The nanobody covered a surface on the bacterial HicB-like antitoxin domain-containing protein made up of a largely nonpolar helix face, a neighboring loop and strand, and an acidic patch. All structures and binding outcomes described here were computed by a model, and none was measured experimentally.

Target sequence: MKTLNDYMKMSYRMEIVEDKDEGGYVVSYPDLPGCITCGKTIEDAVVNAVDAKKAWIEAALEEGIEIHEPDNLEDYLQMSSTFLHC

Starting nanobody (VHH): EVQLVESGGGVVQPGGSLRLSCAASGFTFSDAFMYWYRQAAGIERELIASITSSGRPIYVDSVKGRFTISRDNSENTMYLQMNSLRAEDTGLYYCAAMEMVNSRASFYWGQGTLVTVSS

A model of the two together, with the target as the first chain:
Amino acid sequence: MKTLNDYMKMSYRMEIVEDKDEGGYVVSYPDLPGCITCGKTIEDAVVNAVDAKKAWIEAALEEGIEIHEPDNLEDYLQMSSTFLHC
Amino acid sequence: EVQLVESGGGVVQPGGSLRLSCAASGFTFSDAFMYWYRQAAGIERELIASITSSGRPIYVDSVKGRFTISRDNSENTMYLQMNSLRAEDTGLYYCAAMEMVNSRASFYWGQGTLVTVSS
Repeated sequence: MKTLNDYMKMSYRMEIVEDKDEGGYVVSYPDLPGCITCGKTIEDAVVNAVDAKKAWIEAALEEGIEIHEPDNLEDYLQMSSTFLHC
Repeated sequence: EVQLVESGGGVVQPGGSLRLSCAASGFTFSDAFMYWYRQAAGIERELIASITSSGRPIYVDSVKGRFTISRDNSENTMYLQMNSLRAEDTGLYYCAAMEMVNSRASFYWGQGTLVTVSS
């Protein structure tokens, strides 16, 4: 059985979208449905998102809810032929 | 103590309507993102709708046009209006919340309310 720490080590993809209507940035984790948060800057939004991931997984573990695992980073990069440099 | 208490579930005919409520307490409701999930027997719990703290709704494709999520911050209550119900909508419906306080997130689950769509 995997622990919170095991999941926190996994490479969950973040999606960051600027909210032009209300300002700031929205961050979600496609593989953790409902793990969504925001921040006024990209930096704040990412910091909030990392904490939200922990909170979401903790709550899922407490309720015995299945937690999807992401593709490992190498497999993700291999599958994305249009992946941009970071 | 945080509580999310769902109500409004029941038995309904296909094509019918139900309105679910989620009464919240123990956190700052107006700052939280709120969610509806559902879980049919033998299936993992799935997100079906969410609503931002500012009231912007988001839906999965299977419920778009049939379900409407809303919130009333003065009553600390979130709603799900479910129209044109189908047998495959049968399941436990869970309210959930993500609260952010001082850059510290907390996620809460409700207990669920049962919706049965049967002829």

Numbering runs sequentially along each chain, not by an antibody scheme. Initially, binder Met98, Ala105 and Phe107 in CDR3 and framework Trp109 lay along the helix bearing target Trp56. Binder Phe33 and Tyr35 in CDR1, with framework Tyr37 and Leu47, covered the target segment from Pro33 to Cys38. CDR2 faced the acidic patch of target Asp19, Asp21 and Glu22. Every swap was made in the binder, on the best design so far (the current lead).

## Candidate 1: Phe107→Ile

The CDR3 swap Phe107→Ile made predicted binding far weaker than in the starting design, which was retained. The phenylalanine had rested against target Ala55, Trp56 and Ala59, whereas the isoleucine variant could not be placed reliably. A shorter, branched side chain probably could not cover this helix face as a flat ring did.

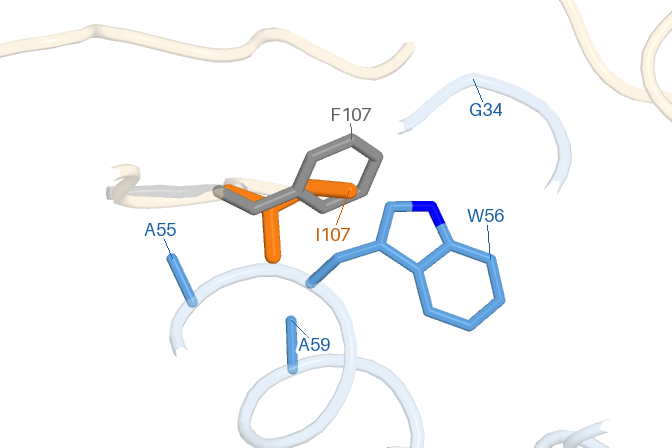
Phe107→Ile laid onto the earlier pose, with the old side chain gray, the new one orange, and target Gly34, Ala55, Trp56 and Ala59 blue. These views use one predicted model apiece and draw its polar contacts as dashes; the text counts only contacts that most of the models share.

## Candidate 2: Ser53→Lys, Ser54→Met

Together, Ser53→Lys and Ser54→Met in CDR2 were favored by the calculation, and both entered the current lead. Position 53 made no persistent target contact before or after. Position 54 exchanged a hydrogen bond to target Glu22 for packing against that residue. Methionine was thus the likelier contributor, although this candidate did not separate the swaps.

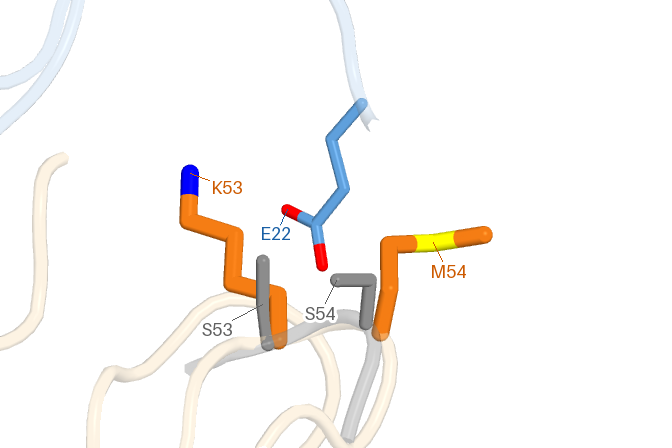
Ser53→Lys and Ser54→Met with target Glu22.

## Candidate 3: Phe107→Arg

Computed binding went down sharply with Phe107→Arg, and the swap was dropped. The ring's packing on target Ala55, Trp56 and Ala59 gave way to a complex with no dependable arrangement. Arginine has ample length, but its charged end was presumably ill suited to this nonpolar patch.

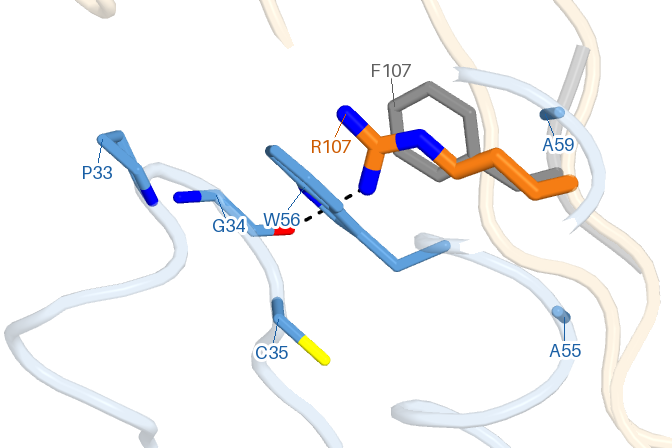
Phe107→Arg with target Pro33 to Cys35, Ala55, Trp56 and Ala59.

## Candidate 4: Met100→Phe

Met100→Phe in CDR3 was predicted to weaken binding and was not kept. Methionine had lain against target Asn48, and phenylalanine touched both Asn48 and target Thr37. The added contact did not explain the decline, though a rigid ring may have fitted less comfortably than a flexible chain.

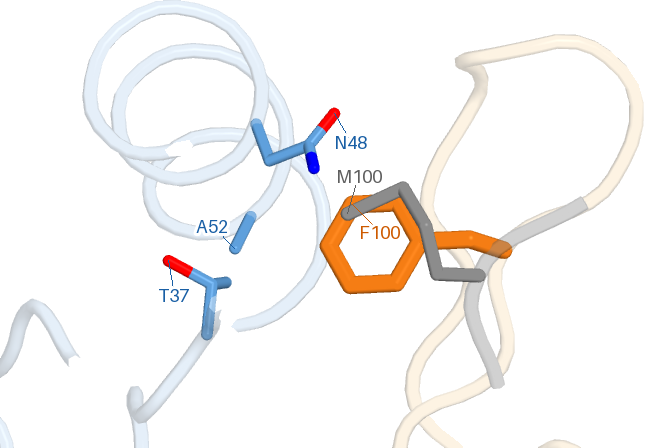
Met100→Phe beside target Thr37, Asn48 and Ala52.

## Candidate 5: Arg56→Tyr, Arg104→Tyr

The calculation strongly disfavored Arg56→Tyr in CDR2 combined with Arg104→Tyr in CDR3, so the current lead stood. Binder Arg56 had formed salt bridges with target Asp19, Asp21 and Glu22, while binder Arg104 only grazed target Asp51. The variant gave no trustworthy binding geometry. Loss of charge pairing at the acidic patch was a plausible cause, but neither swap was tested alone.

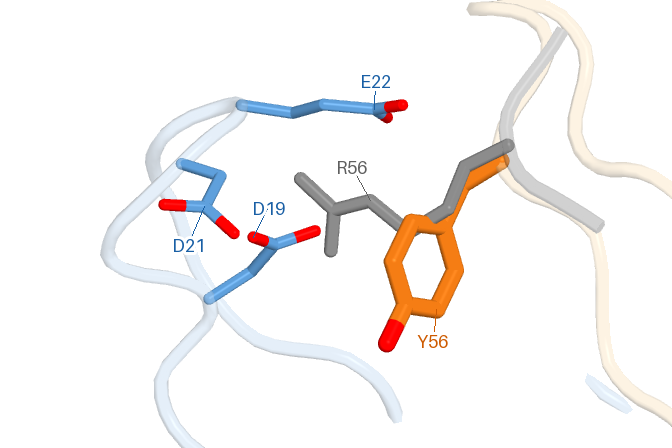
Arg56→Tyr laid onto the earlier pose, with target Asp19, Asp21 and Glu22.

## Candidate 6: Phe33→Met, Arg56→Glu

With Phe33→Met in CDR1 and Arg56→Glu in CDR2, predicted binding was much weaker, and both were discarded. Position 33 still touched target Ile36 but traded target Cys38 for Thr37. At position 56, the salt bridges were replaced by a negative charge near target Glu22. Hydrogen bonds from binder Tyr35 and Tyr37 to the target loop also changed. Charge repulsion probably contributed, although the share due to Met33 remained unknown.

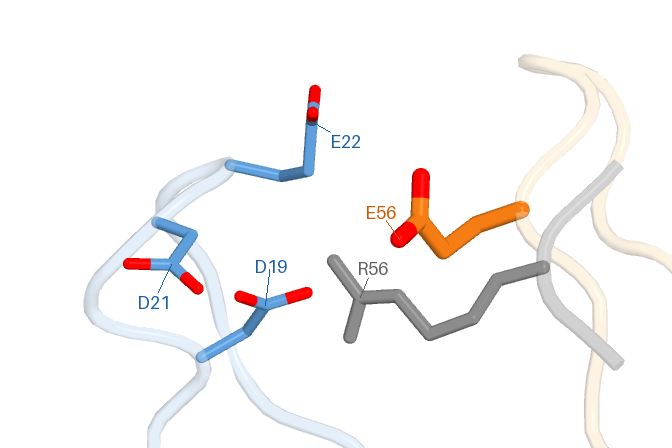
Arg56→Glu with target Asp19, Asp21 and Glu22.

## Candidate 7: Tyr35→Ile, Phe107→Met

The candidate carrying Tyr35→Ile in CDR1 and Phe107→Met in CDR3 was inferior by the score and was set aside. Isoleucine stayed against target Gly34 but lacked tyrosine's hydrogen bond to its backbone. Methionine reached target Ala55, Trp56 and Ala59, as phenylalanine had. Either isoleucine's shape or the missing ring at position 107 could have been responsible.

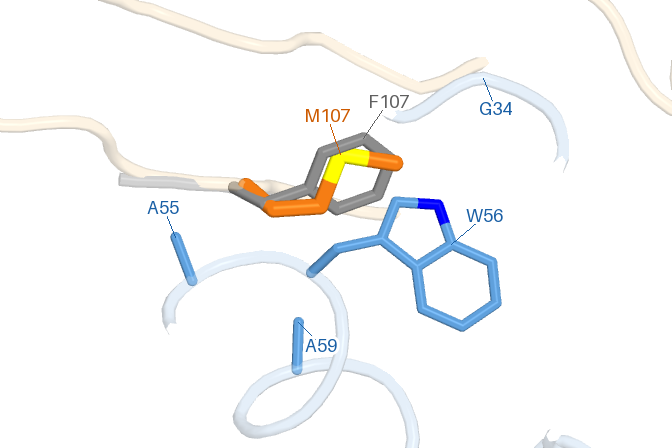
Phe107→Met with target Gly34, Ala55, Trp56 and Ala59.

## Candidate 8: Ala105→Tyr

Ala105→Tyr in CDR3 sent computed binding steeply down and was rejected. Alanine had sat against target Asp51 and Ala52, with its backbone hydrogen-bonded to Asp51. Tyrosine lost that bond while adding one to target Thr37 and packing on Thr37 and Asn48. Elsewhere, binder Phe33 left target Ile36 and Cys38, and binder Glu44 lost its hydrogen bond to target His68. The large ring appeared to disturb a close fit.

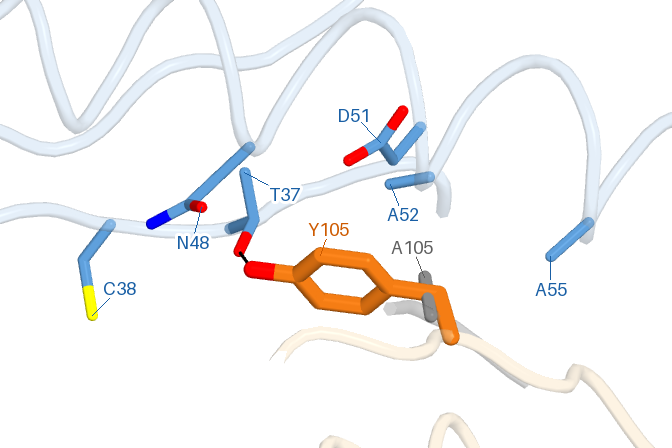
Ala105→Tyr among target Thr37, Cys38, Asn48, Asp51, Ala52 and Ala55.

## Candidate 9: Tyr35→Leu

Tyr35→Leu in CDR1 was predicted to strengthen binding and joined the current lead. Leucine kept the contact with target Gly34 and gave up the hydrogen bond to its backbone. That bond was evidently dispensable, perhaps because it did not repay the cost of removing water from tyrosine's hydroxyl. Its loss alone was therefore unlikely to explain candidate 7.

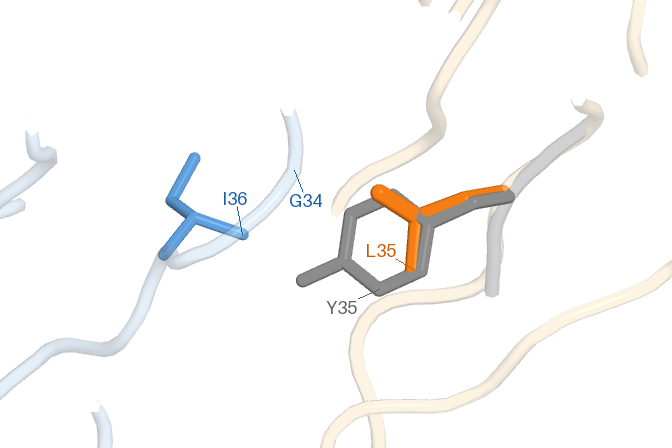
Tyr35→Leu beside target Gly34 and Ile36.

## Candidate 10: Thr52→Leu

Computed binding went up with Thr52→Leu in CDR2, which was carried forward. Threonine had only brushed target Glu22, whereas leucine packed against target Glu22, Val26 and Ile36. The backbones of binder Lys53 and Met54 gained hydrogen bonds to Glu22, and binder Arg56 lost its hold on that residue. Leucine seemed to cover nonpolar strand surface while helping CDR2 settle around the glutamate.

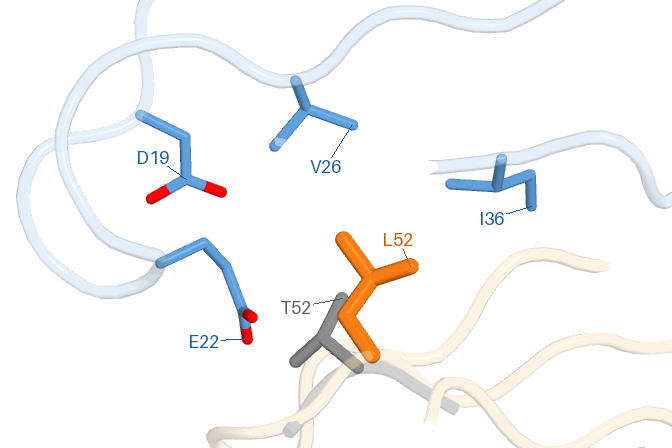
Thr52→Leu with target Asp19, Glu22, Val26 and Ile36.

## Candidate 11: Met98→Arg

Met98→Arg in CDR3 was heavily disfavored by the calculation, so methionine stayed. It had nestled among target Cys35, Ala52 and Trp56. Of these, arginine kept only Ala52, while adding a hydrogen bond to the backbone of target Ile36. Contacts elsewhere also lapsed, including a salt bridge from binder Arg45 to target Glu63. The new bond probably could not offset placing a charge in a nonpolar site.

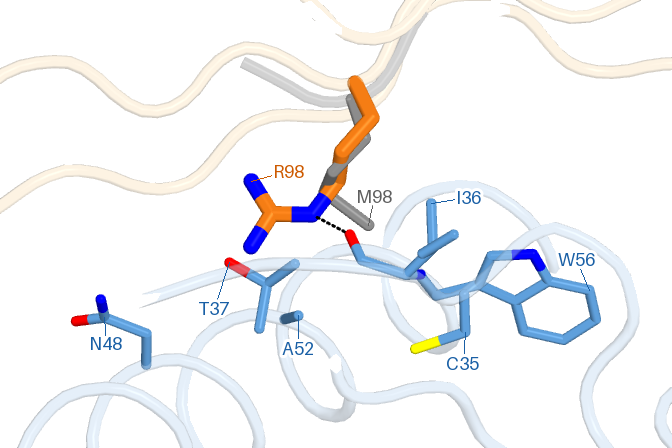
Met98→Arg among target Cys35, Ile36, Thr37, Asn48, Ala52 and Trp56.

## Candidate 12: Met100→Thr

Predicted binding was essentially unchanged by Met100→Thr, and the current lead kept methionine. Packing on target Asn48 gave way to a marginal contact with target Thr37, and binder Leu52 lost touch with target Ile36. Position 100 apparently contributed little, accepting a small polar residue more readily than the earlier phenylalanine.

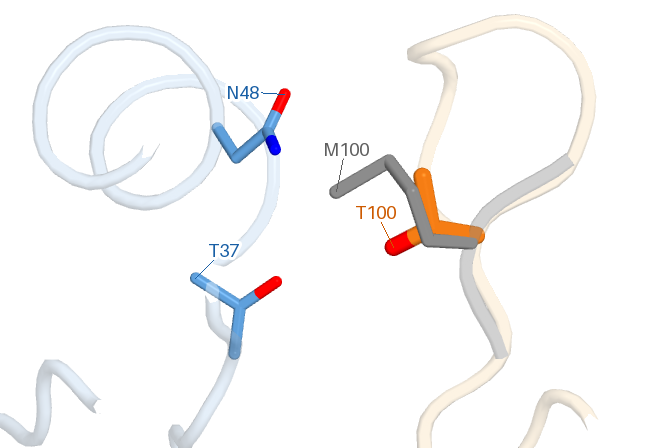
Met100→Thr near target Thr37 and Asn48.

## Candidate 13: Leu35→Phe

Leu35→Phe left computed binding about level and was not adopted. The ring touched target Ile36 as well as Gly34, but binder Tyr37, Leu47 and Leu52 lost packing on target Pro33, Gly34 and Ile36, respectively. Gains and losses may have cancelled. Tolerance of phenylalanine also hinted that tyrosine's drawback had been its hydroxyl.

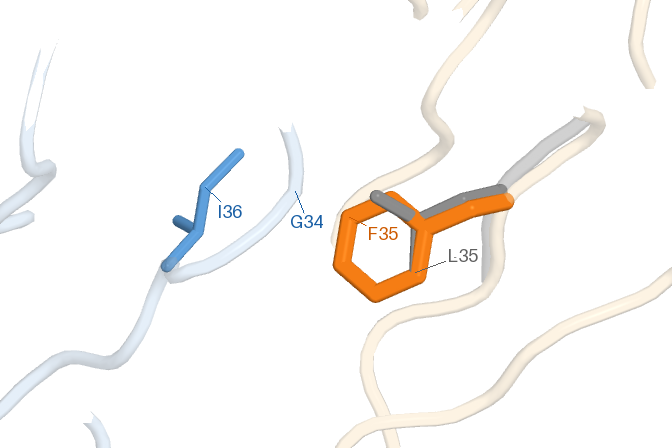
Leu35→Phe beside target Gly34 and Ile36.

## Candidate 14: Met54→Ser, Met100→Phe

Pairing Met54→Ser with Met100→Phe proved inferior by the score, and neither was retained. Serine still touched and hydrogen-bonded to target Glu22, but methionine's contact with target Asp21 disappeared, as did the backbone bonds from binder positions 53 and 54 to Glu22. Phenylalanine extended beyond target Asn48 to Thr37 and Ala52. It had already been disfavored alone, so the decline could not be assigned to serine.

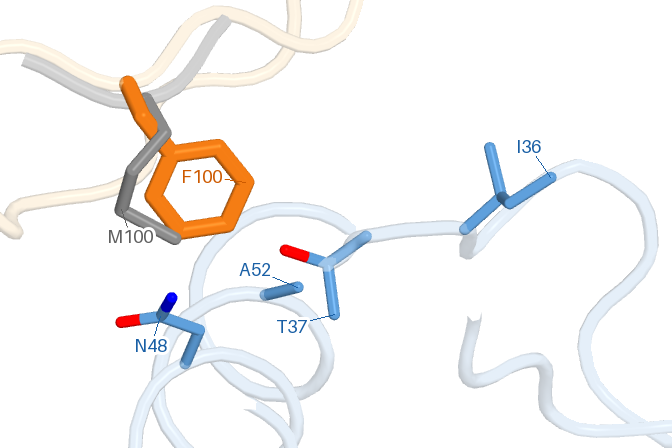
Met100→Phe with target Ile36, Thr37, Asn48 and Ala52.

## Candidate 15: Leu52→His, Arg56→Asn

The CDR2 swaps Leu52→His and Arg56→Asn were predicted to weaken binding greatly and were discarded. Histidine kept target Val26 but lost Glu22 and Ile36. Asparagine made no lasting contact where arginine had paired with target Asp19 and Asp21, and the loop's backbone bonds to Glu22 vanished. Lost nonpolar packing and lost charge pairing may both have mattered.

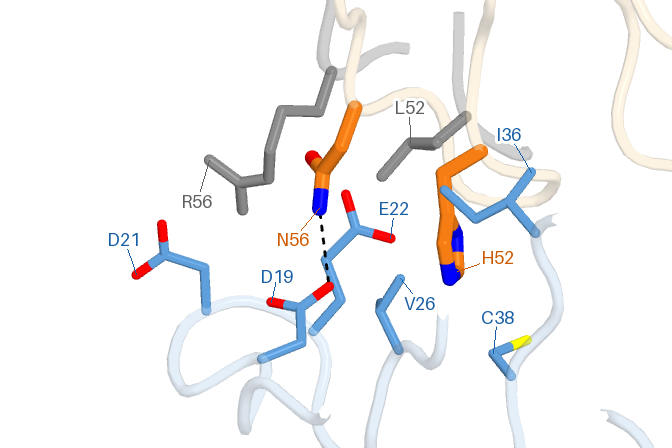
Leu52→His and Arg56→Asn with target Asp19, Asp21, Glu22, Val26, Ile36 and Cys38.

## Candidate 16: Met54→Ser

On its own, Met54→Ser made predicted binding weaker, and the current lead was unchanged. Methionine's packing on target Asp21 and Glu22 and its backbone bond to Glu22 were replaced by a serine hydrogen bond to Glu22. Binder Leu52 also drew away from target Glu22 and Ile36. This isolated a benefit of methionine, possibly through seating the loop, and supported its suspected role in candidate 2.

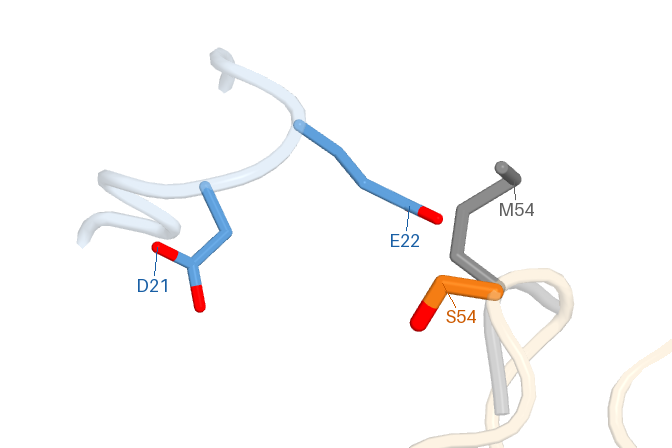
Met54→Ser beside target Asp21 and Glu22.

## Candidate 17: Leu52→Pro

Leu52→Pro was far inferior by the score and was rejected. Proline kept none of leucine's contacts with target Glu22, Val26 and Ile36, and the nanobody shifted on the target. Binder Tyr37 lost its packing on target Pro33 and its hydrogen bond to target Trp56. Besides having less reach, proline constrains the backbone and may have distorted CDR2.

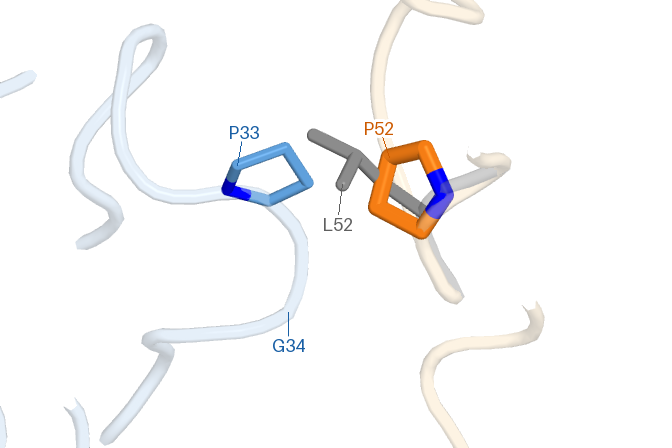
Leu52→Pro with the old binder laid onto the new pose, showing target Pro33 and Gly34.

## The final design

Candidate 10 was the best overall, carrying Tyr35→Leu, Thr52→Leu, Ser53→Lys and Ser54→Met. Its predicted binding was far stronger than that of the starting design, and its interface was modelled with confidence.

Final sequence: EVQLVESGGGVVQPGGSLRLSCAASGFTFSDAFMLWYRQAAGIERELIASILKMGRPIYVDSVKGRFTISRDNSENTMYLQMNSLRAEDTGLYYCAAMEMVNSRASFYWGQGTLVTVSS

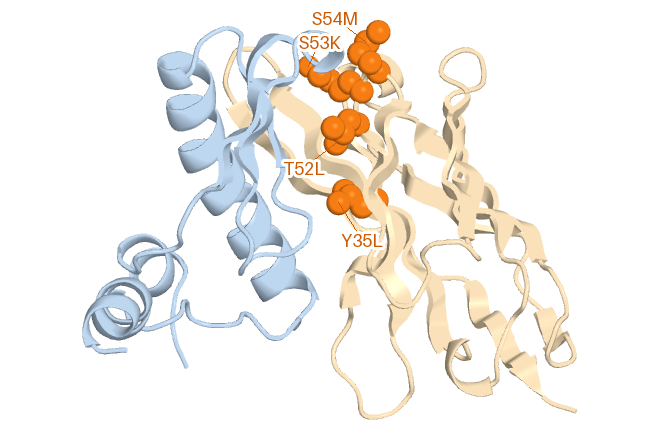
The whole final complex, with the target pale blue, the binder pale orange, and side chains that differ from the start as orange spheres.

## What the predictions favored

Against the target helix, the predictions favored aromatic Phe107, nonpolar Met98 and small Ala105 in the binder. Over target Gly34, binder position 35 did about equally well with leucine or phenylalanine. Framework Tyr37, Glu44, Arg45, Leu47 and Trp109 also made contacts but were never varied, and binder position 100 accepted methionine or threonine.

Around the acidic patch, the calculation favored nonpolar packing alongside positive charge: binder Leu52 on target Val26 and Ile36, binder Met54 on target Asp21 and Glu22, and binder Arg56 paired with target Asp19 and Asp21. Every candidate lacking Arg56 fared far worse, although each carried a second swap.

The changes to avoid, by these predictions, were arginine at binder position 98 or 107, isoleucine at 107, bulky rings at 100 or 105, proline at 52, a return to serine at 54, and probably removal of the positive charge at 56. New hydrogen bonds did not rescue swaps that disrupted the existing nonpolar fit.